Substitutions in a nanobody modeled against a RelE/ParE family toxin

The starting design was a 113-residue nanobody (VHH) that did not settle into any reliable position on its target, a type II toxin-antitoxin system RelE/ParE family toxin from Candidatus Wolfebacteria. All structures and binding effects here were computed, and none was checked by experiment.

Target sequence: MYKIVYTKVFERDFKKLDNSIAKRILDKISELAQNPHNIELLKHSPKDLPNLCKLRMGDWRILFWTDFKNKIITLYAVEHRSKIYRNLE

Starting nanobody: QVQLQESGGGLVQAGGSLRLSCAASGNISDIYFMGWYRQAPGKEREFVAAISKLGTTVYADSVKGRFTISRDNAKNTVYLQMNSLKPEDTAVYYCASDDGSYWGQGTQVTVSS

Co-folded model of the target and the binder:
């Protein structure tokens, strides 16, 4: 089972979510902690955020890092696909 | 390391109220989500409610409007106020971190008609 670490950026994003989306995100985080699957590496991670991964949930994306050796997942952000990933070119 | 212990369960008539407490032996202020889960006999464990360290709450649809989760980081305690209880709420209630790192032993809630 993976340990989940939360960042301040994720906290800011999560607070803005509707209750129904927030519950789905919590379910996905629990699934990710048990077995990190269906993850994709961002093609061009920002230079200060190397190796950032994403997990798709409908129109939403959870952005995170995975440390497979230490079994740690660090949640960075939650973004709606319509935002076009402006901060993650 | 955190150890969780639930209390406040019991037998209550339908329409009644109970308040569950989850006392932690360690500091929960660094645990971002704390939550309540429940498991009835012969059923899978289900999500009830969660609260972030900033106070953001999430509820299962079956309990929304009847249950209130709260968190007192200074007392290392999480609460679940359960109102308008129904026989369908009968279960063992567990306090846990959402990442599954810490779980309590559970407290029985029985709602009689």
């Amino acid at each position: 089972m993976y340990k989940i670490v939360y960042t301040k950026v994720f906290e800011r994003d999560f607070k803005k979510l509707d209750n129904s989306i927030a519950k789905r995100i919590l379910d996905k985080i629990s699934e990710l902690a048990q077995n990190p699957h269906n993850i994709e590496l961002l093609k061009h991670s920002p230079k200060d955020l190397p190796n950032l991964c994403k997990l798709r949930m409908g129109d939403w994306r959870i952005l995170f890092w995975t440390d497979f050796k230490n079994k740690i997942i660090t949640l960075y952000a939650v973004e709606h696909r319509s935002k076009i990933y402006r901060n993650l070119e | 390391q955190v150890q969780l212990q639930e209390s406040g369960g019991g037998l209550v008539q339908a329409g009644g109220s109970l308040r569950l407490s989850c006392a932690a032996s360690g500091n929960i202020s660094d645990i971002y989500f704390m939550g309540w889960y429940r498991q009835a006999p012969g059923k899978e464990r289900e999500f009830v409610a969660a609260i972030s360290k900033l106070g953001t709450t999430v509820y299962a649809d079956s309990v929304k409007g009847r249950f209130t989760i709260s968190r007192d980081n200074a007392k290392n305690t999480v609460y679940l106020q359960m109102n308008s209880l129904k026989p369908e709420d009968t279960a063992v209630y567990y306090c846990a971190s959402d990442d599954g790192s810490y779980w309590g032993q559970g407290t029985q809630v029985t709602v009689s008609s």

Numbering runs sequentially along each chain, without an antibody scheme. Each candidate was built from and compared with the parent sequence, meaning the best design up to that point.

The first candidate carried F33->V in CDR1, where the phenylalanine had no identifiable partner. The substitution was predicted to reduce affinity. The smaller valine also left the pose unresolved, so no contact explained the drop.

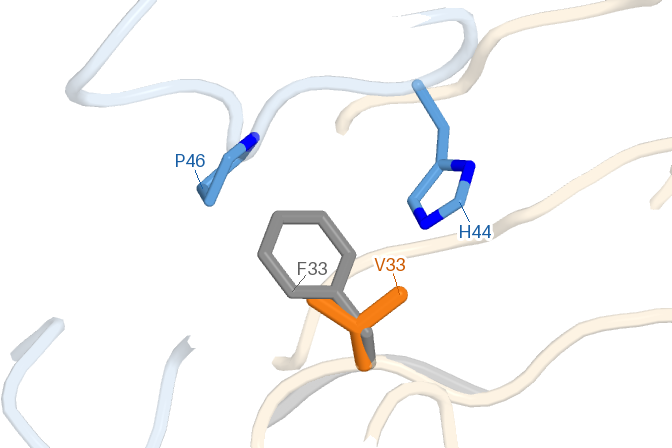
F33->V near target H44 and P46, with the old binder overlaid on the new pose; close-ups show old side chains in gray, new ones in orange and target residues in blue. Throughout, dashed lines are the polar contacts of just the one model drawn; the text counts only contacts that most of the models share.

A50->H/Y59->M changed two CDR2 residues, neither with known contacts. Modeled binding was worse than the parent's. The pose stayed uncertain, and the effects of enlarging the alanine and losing the tyrosine ring could not be separated.

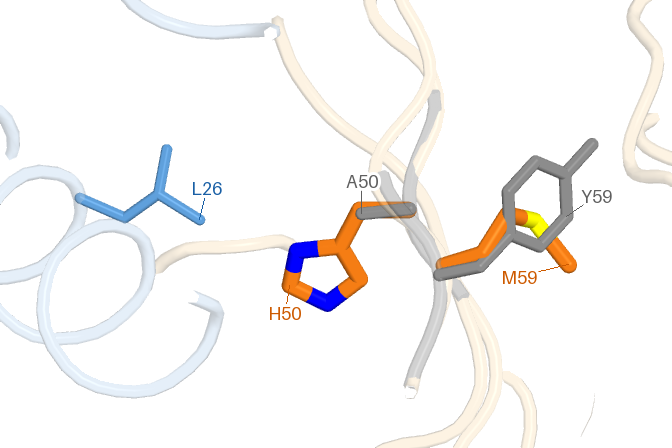
A50->H/Y59->M near target L26, with the old binder overlaid on the new pose.

T56->W replaced a small CDR2 threonine that had no established partner. If tested, it would be expected to fall behind the parent. The large indole offered more surface for packing but produced no dependable binding mode.

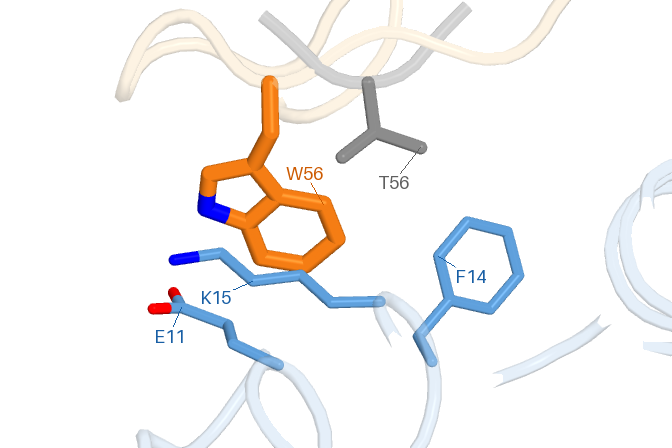
T56->W with target E11, F14 and K15.

A50->Y/L54->Y put tyrosines at two CDR2 positions with no assigned contacts. The model suggested lower affinity than before. With the nanobody still unplaced, neither ring could be singled out as the cause.

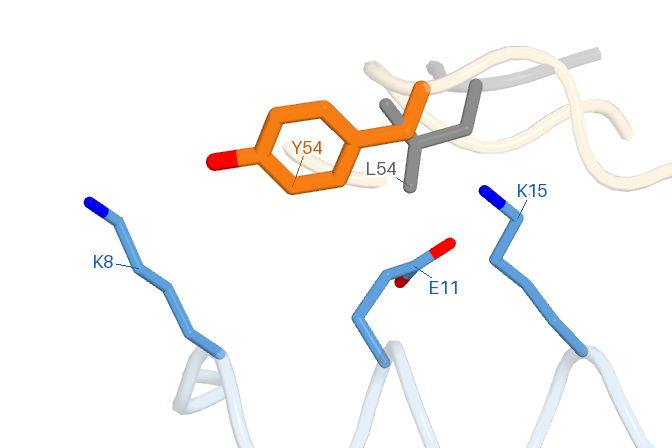
L54->Y with target K8, E11 and K15.

Y32->T removed a CDR1 aromatic whose partners were likewise unknown. It was computed to weaken binding. Threonine kept a hydroxyl on a much shorter side chain, but there was no trustworthy interface in which to judge that.

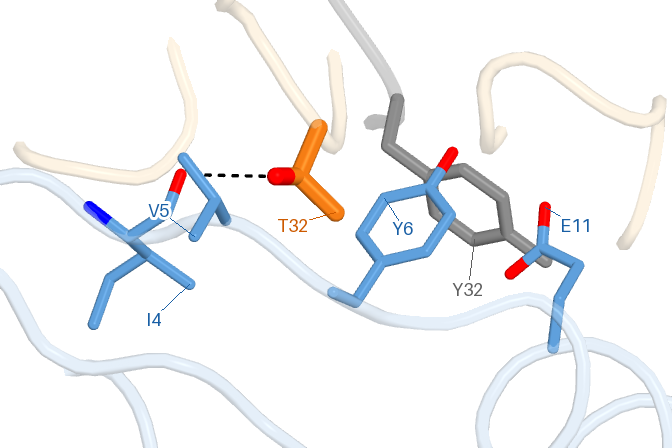
Y32->T with target I4, V5, Y6 and E11.

Y32->F/F33->D took the hydroxyl from one CDR1 aromatic and turned its neighbor into an acid, both without prior defined contacts. Predicted binding was poorer than the parent's, and no clear pose emerged. As with the two single CDR1 substitutions, loss of aromatic surface may have mattered.

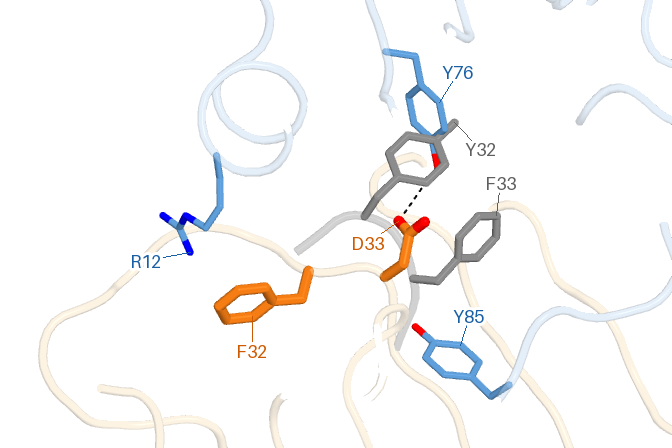
Y32->F/F33->D near target R12, Y76 and Y85, with the old binder overlaid on the new pose.

S29->D/D30->S swapped two CDR1 neighbors that had no known partners. In a test, this candidate would be expected to finish about level with the parent. Shifting the charge by one position did not settle the pose, and the swap was not kept.

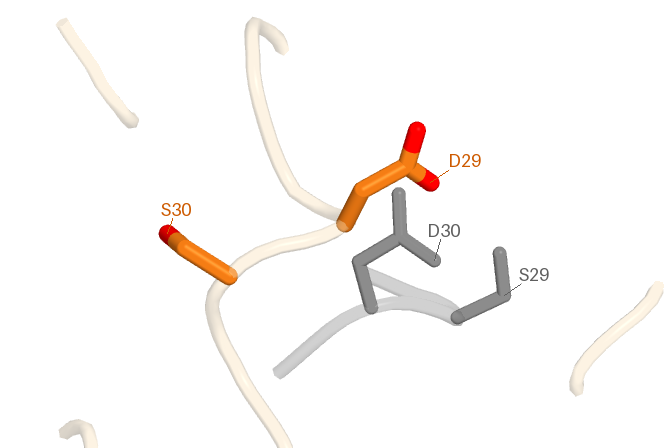
S29->D/D30->S with the old binder overlaid on the new pose and no target residue close enough to draw.

D99->E/G100->I lengthened an acid and replaced a flexible glycine in CDR3, where no contacts had been established. The model put affinity lower than before. Placement remained unreliable, leaving the reason open.

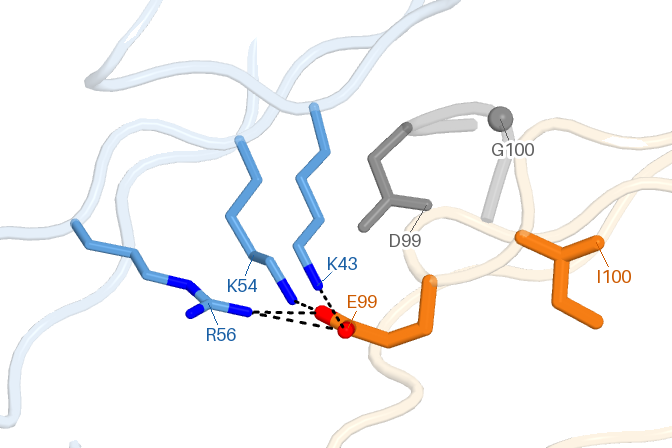
D99->E/G100->I near target K43, K54 and R56, with the old binder overlaid on the new pose.

V58->T/D98->E added a hydroxyl in CDR2 and extended a CDR3 acid, again at positions without defined partners. The pair was predicted to be affinity-reducing. It yielded no credible pose, so the parent was still the starting design.

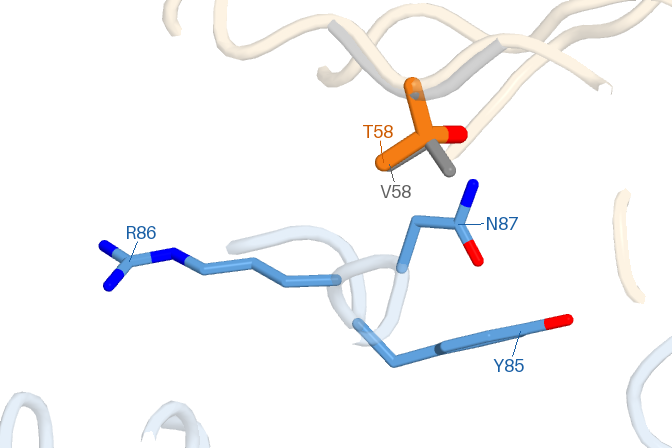
V58->T near target Y85, R86 and N87, with the old binder overlaid on the new pose.

D99->V/S101->Q changed two polar CDR3 residues that had no assignable contacts. Modeled binding was far better than the parent's, and both substitutions were carried forward. The nanobody now had a well-defined pose. Its V99 nestled against target I29 and S30, with a backbone hydrogen bond to S30, while its Q101 rested on target M1. Valine plausibly suited this partly nonpolar helix surface because aspartate is costly to bury, although neither substitution was tried alone.

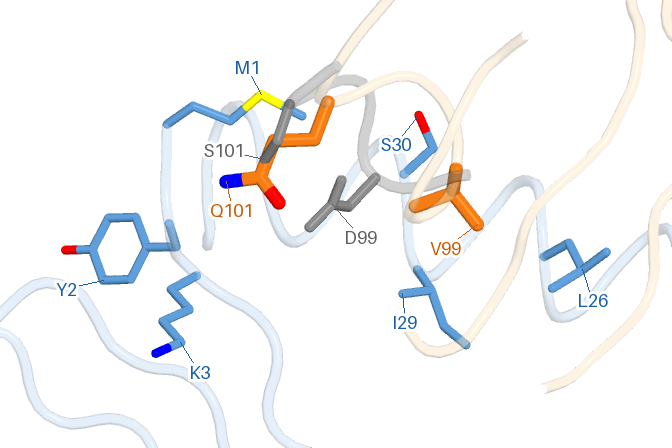
D99->V/S101->Q near target M1, I29 and S30, with the old binder overlaid on the new pose.

I31->V/Q101->W trimmed a CDR1 residue with no persistent target contact and replaced the glutamine lying on target M1. If tested, it would be expected to roughly match the parent. V31 still had no steady partner, while W101 spread across target M1, Y2 and K3. The wider contact brought no net gain, and the parent was retained.

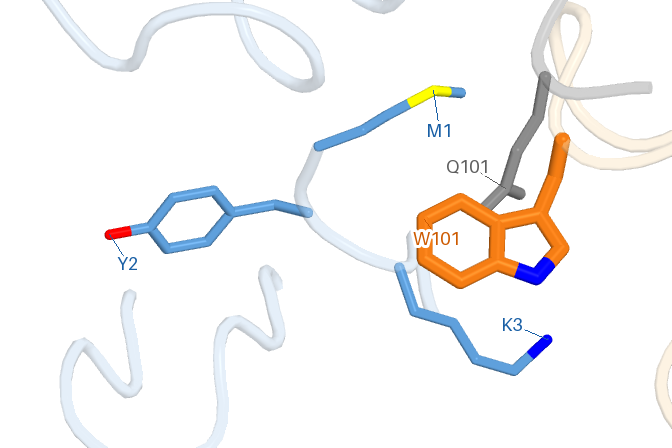
Q101->W with target M1, Y2 and K3.

L54->Y, this time alone, replaced a CDR2 leucine that leaned against target E11. The model suggested higher affinity, and this became the parent sequence. The tyrosine lay against the same glutamate, and binder T56 gained contact with target K15. A ring with a polar tip may suit this charged helix surface better than leucine. The earlier candidate containing Y54 had also carried Y50 and lacked the CDR3 changes, so its loss had not been a verdict on Y54 itself.

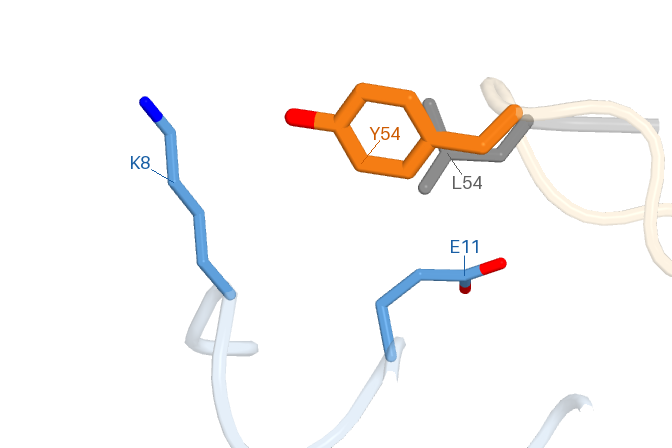
L54->Y with target K8 and E11.

M34->L/G100->R changed a CDR1 methionine with no steady target contact and a CDR3 glycine that only grazed target M1. Predicted binding was better than the parent's, and both were kept. Binder R100 formed a salt bridge with target D27, binder D98 came against target Y6, and binder V99 extended its contacts to target A33. The charge pair was the most visible explanation, but L34, still without a target partner, could have helped by shaping the loop.

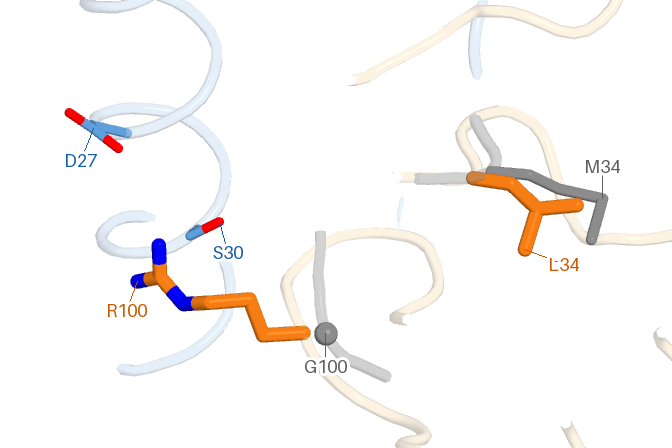
M34->L/G100->R with target D27 and S30.

T56->Y/D98->Y replaced a threonine that hydrogen-bonded to target E11 and touched F14 and K15, along with the aspartate beside target Y6. The pair was computed to reduce affinity sharply. The defined pose disappeared. Two bulky rings may have crowded the interface while removing the threonine's hydrogen bond, though either could have been responsible.

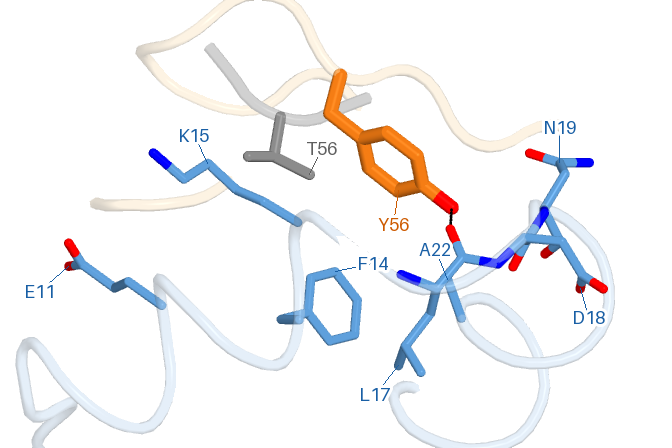
T56->Y with target E11, F14, K15 and neighboring residues.

Y32->I/V99->L altered a tyrosine that lay against target Y6 and hydrogen-bonded to E11, plus the valine seated on target I29, S30 and A33. Modeled binding was far worse than the parent's, with no reliable pose. Isoleucine could not supply the tyrosine's hydrogen bond, and the longer leucine may have fitted poorly where valine had sat.

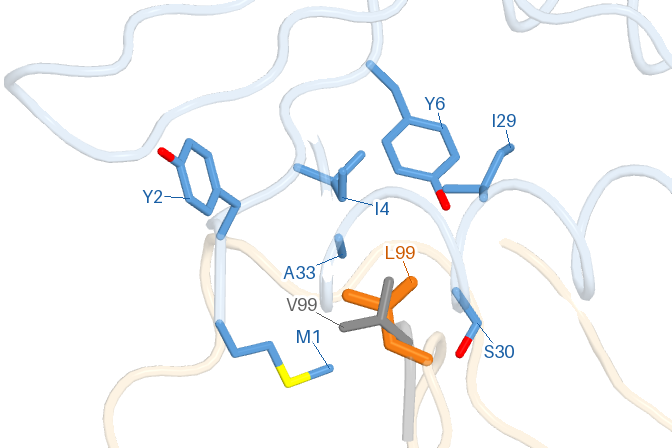
V99->L with target Y6, I29, S30, A33 and neighboring residues.

A50->P/V99->F replaced an alanine that just brushed target L26 and the same valine on target I29, S30 and A33. If tested, it would be expected to land far behind the parent. The pose was again lost. Phenylalanine may have been too large for the site, or proline may have distorted the strand leading into the CDR2 loop.

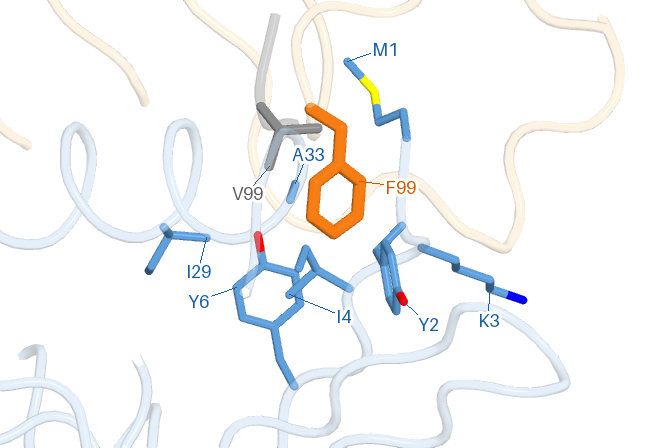
V99->F near target Y6, I29 and A33, with the variant overlaid on the earlier design's pose.

The best design overall carried M34->L/L54->Y/D99->V/G100->R/S101->Q. It was predicted to bind far better than the start and had a confidently modeled interface.

Final nanobody: QVQLQESGGGLVQAGGSLRLSCAASGNISDIYFLGWYRQAPGKEREFVAAISKYGTTVYADSVKGRFTISRDNAKNTVYLQMNSLKPEDTAVYYCASDVRQYWGQGTQVTVSS

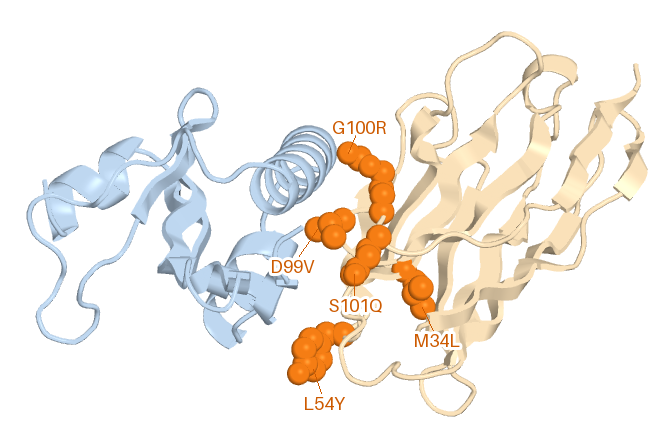
The final complex, with the target pale blue, the binder pale orange and side chains that differ from the start as orange spheres.

The predictions favored a binder covering the target's two helices and the adjacent strand with a nonpolar center. Binder F33 met target Y6, F10, F14 and L26, binder V58 met target F14, A22, K23 and L26, and framework F47 added cover over target K23 and L26. A compact hydrophobic residue at binder position 99 suited target I29, S30 and A33.

Around that center, the favored contacts were largely polar. Target E11 took hydrogen bonds from binder Y32, S52 and T56, with binder Y54 alongside. Binder R100 and D30 supplied opposite charges for target D27 and K3, and the backbone of binder Y59 hydrogen-bonded to target N19. Position 101 appeared tolerant, accommodating glutamine or tryptophan.

The predictions argued against shrinking the aromatics at binder positions 32 and 33 or adding bulk at 56. Replacing binder A50, enlarging D98, or putting an acid or a larger hydrophobe at 99 also looked unfavorable, although that evidence came only from paired substitutions.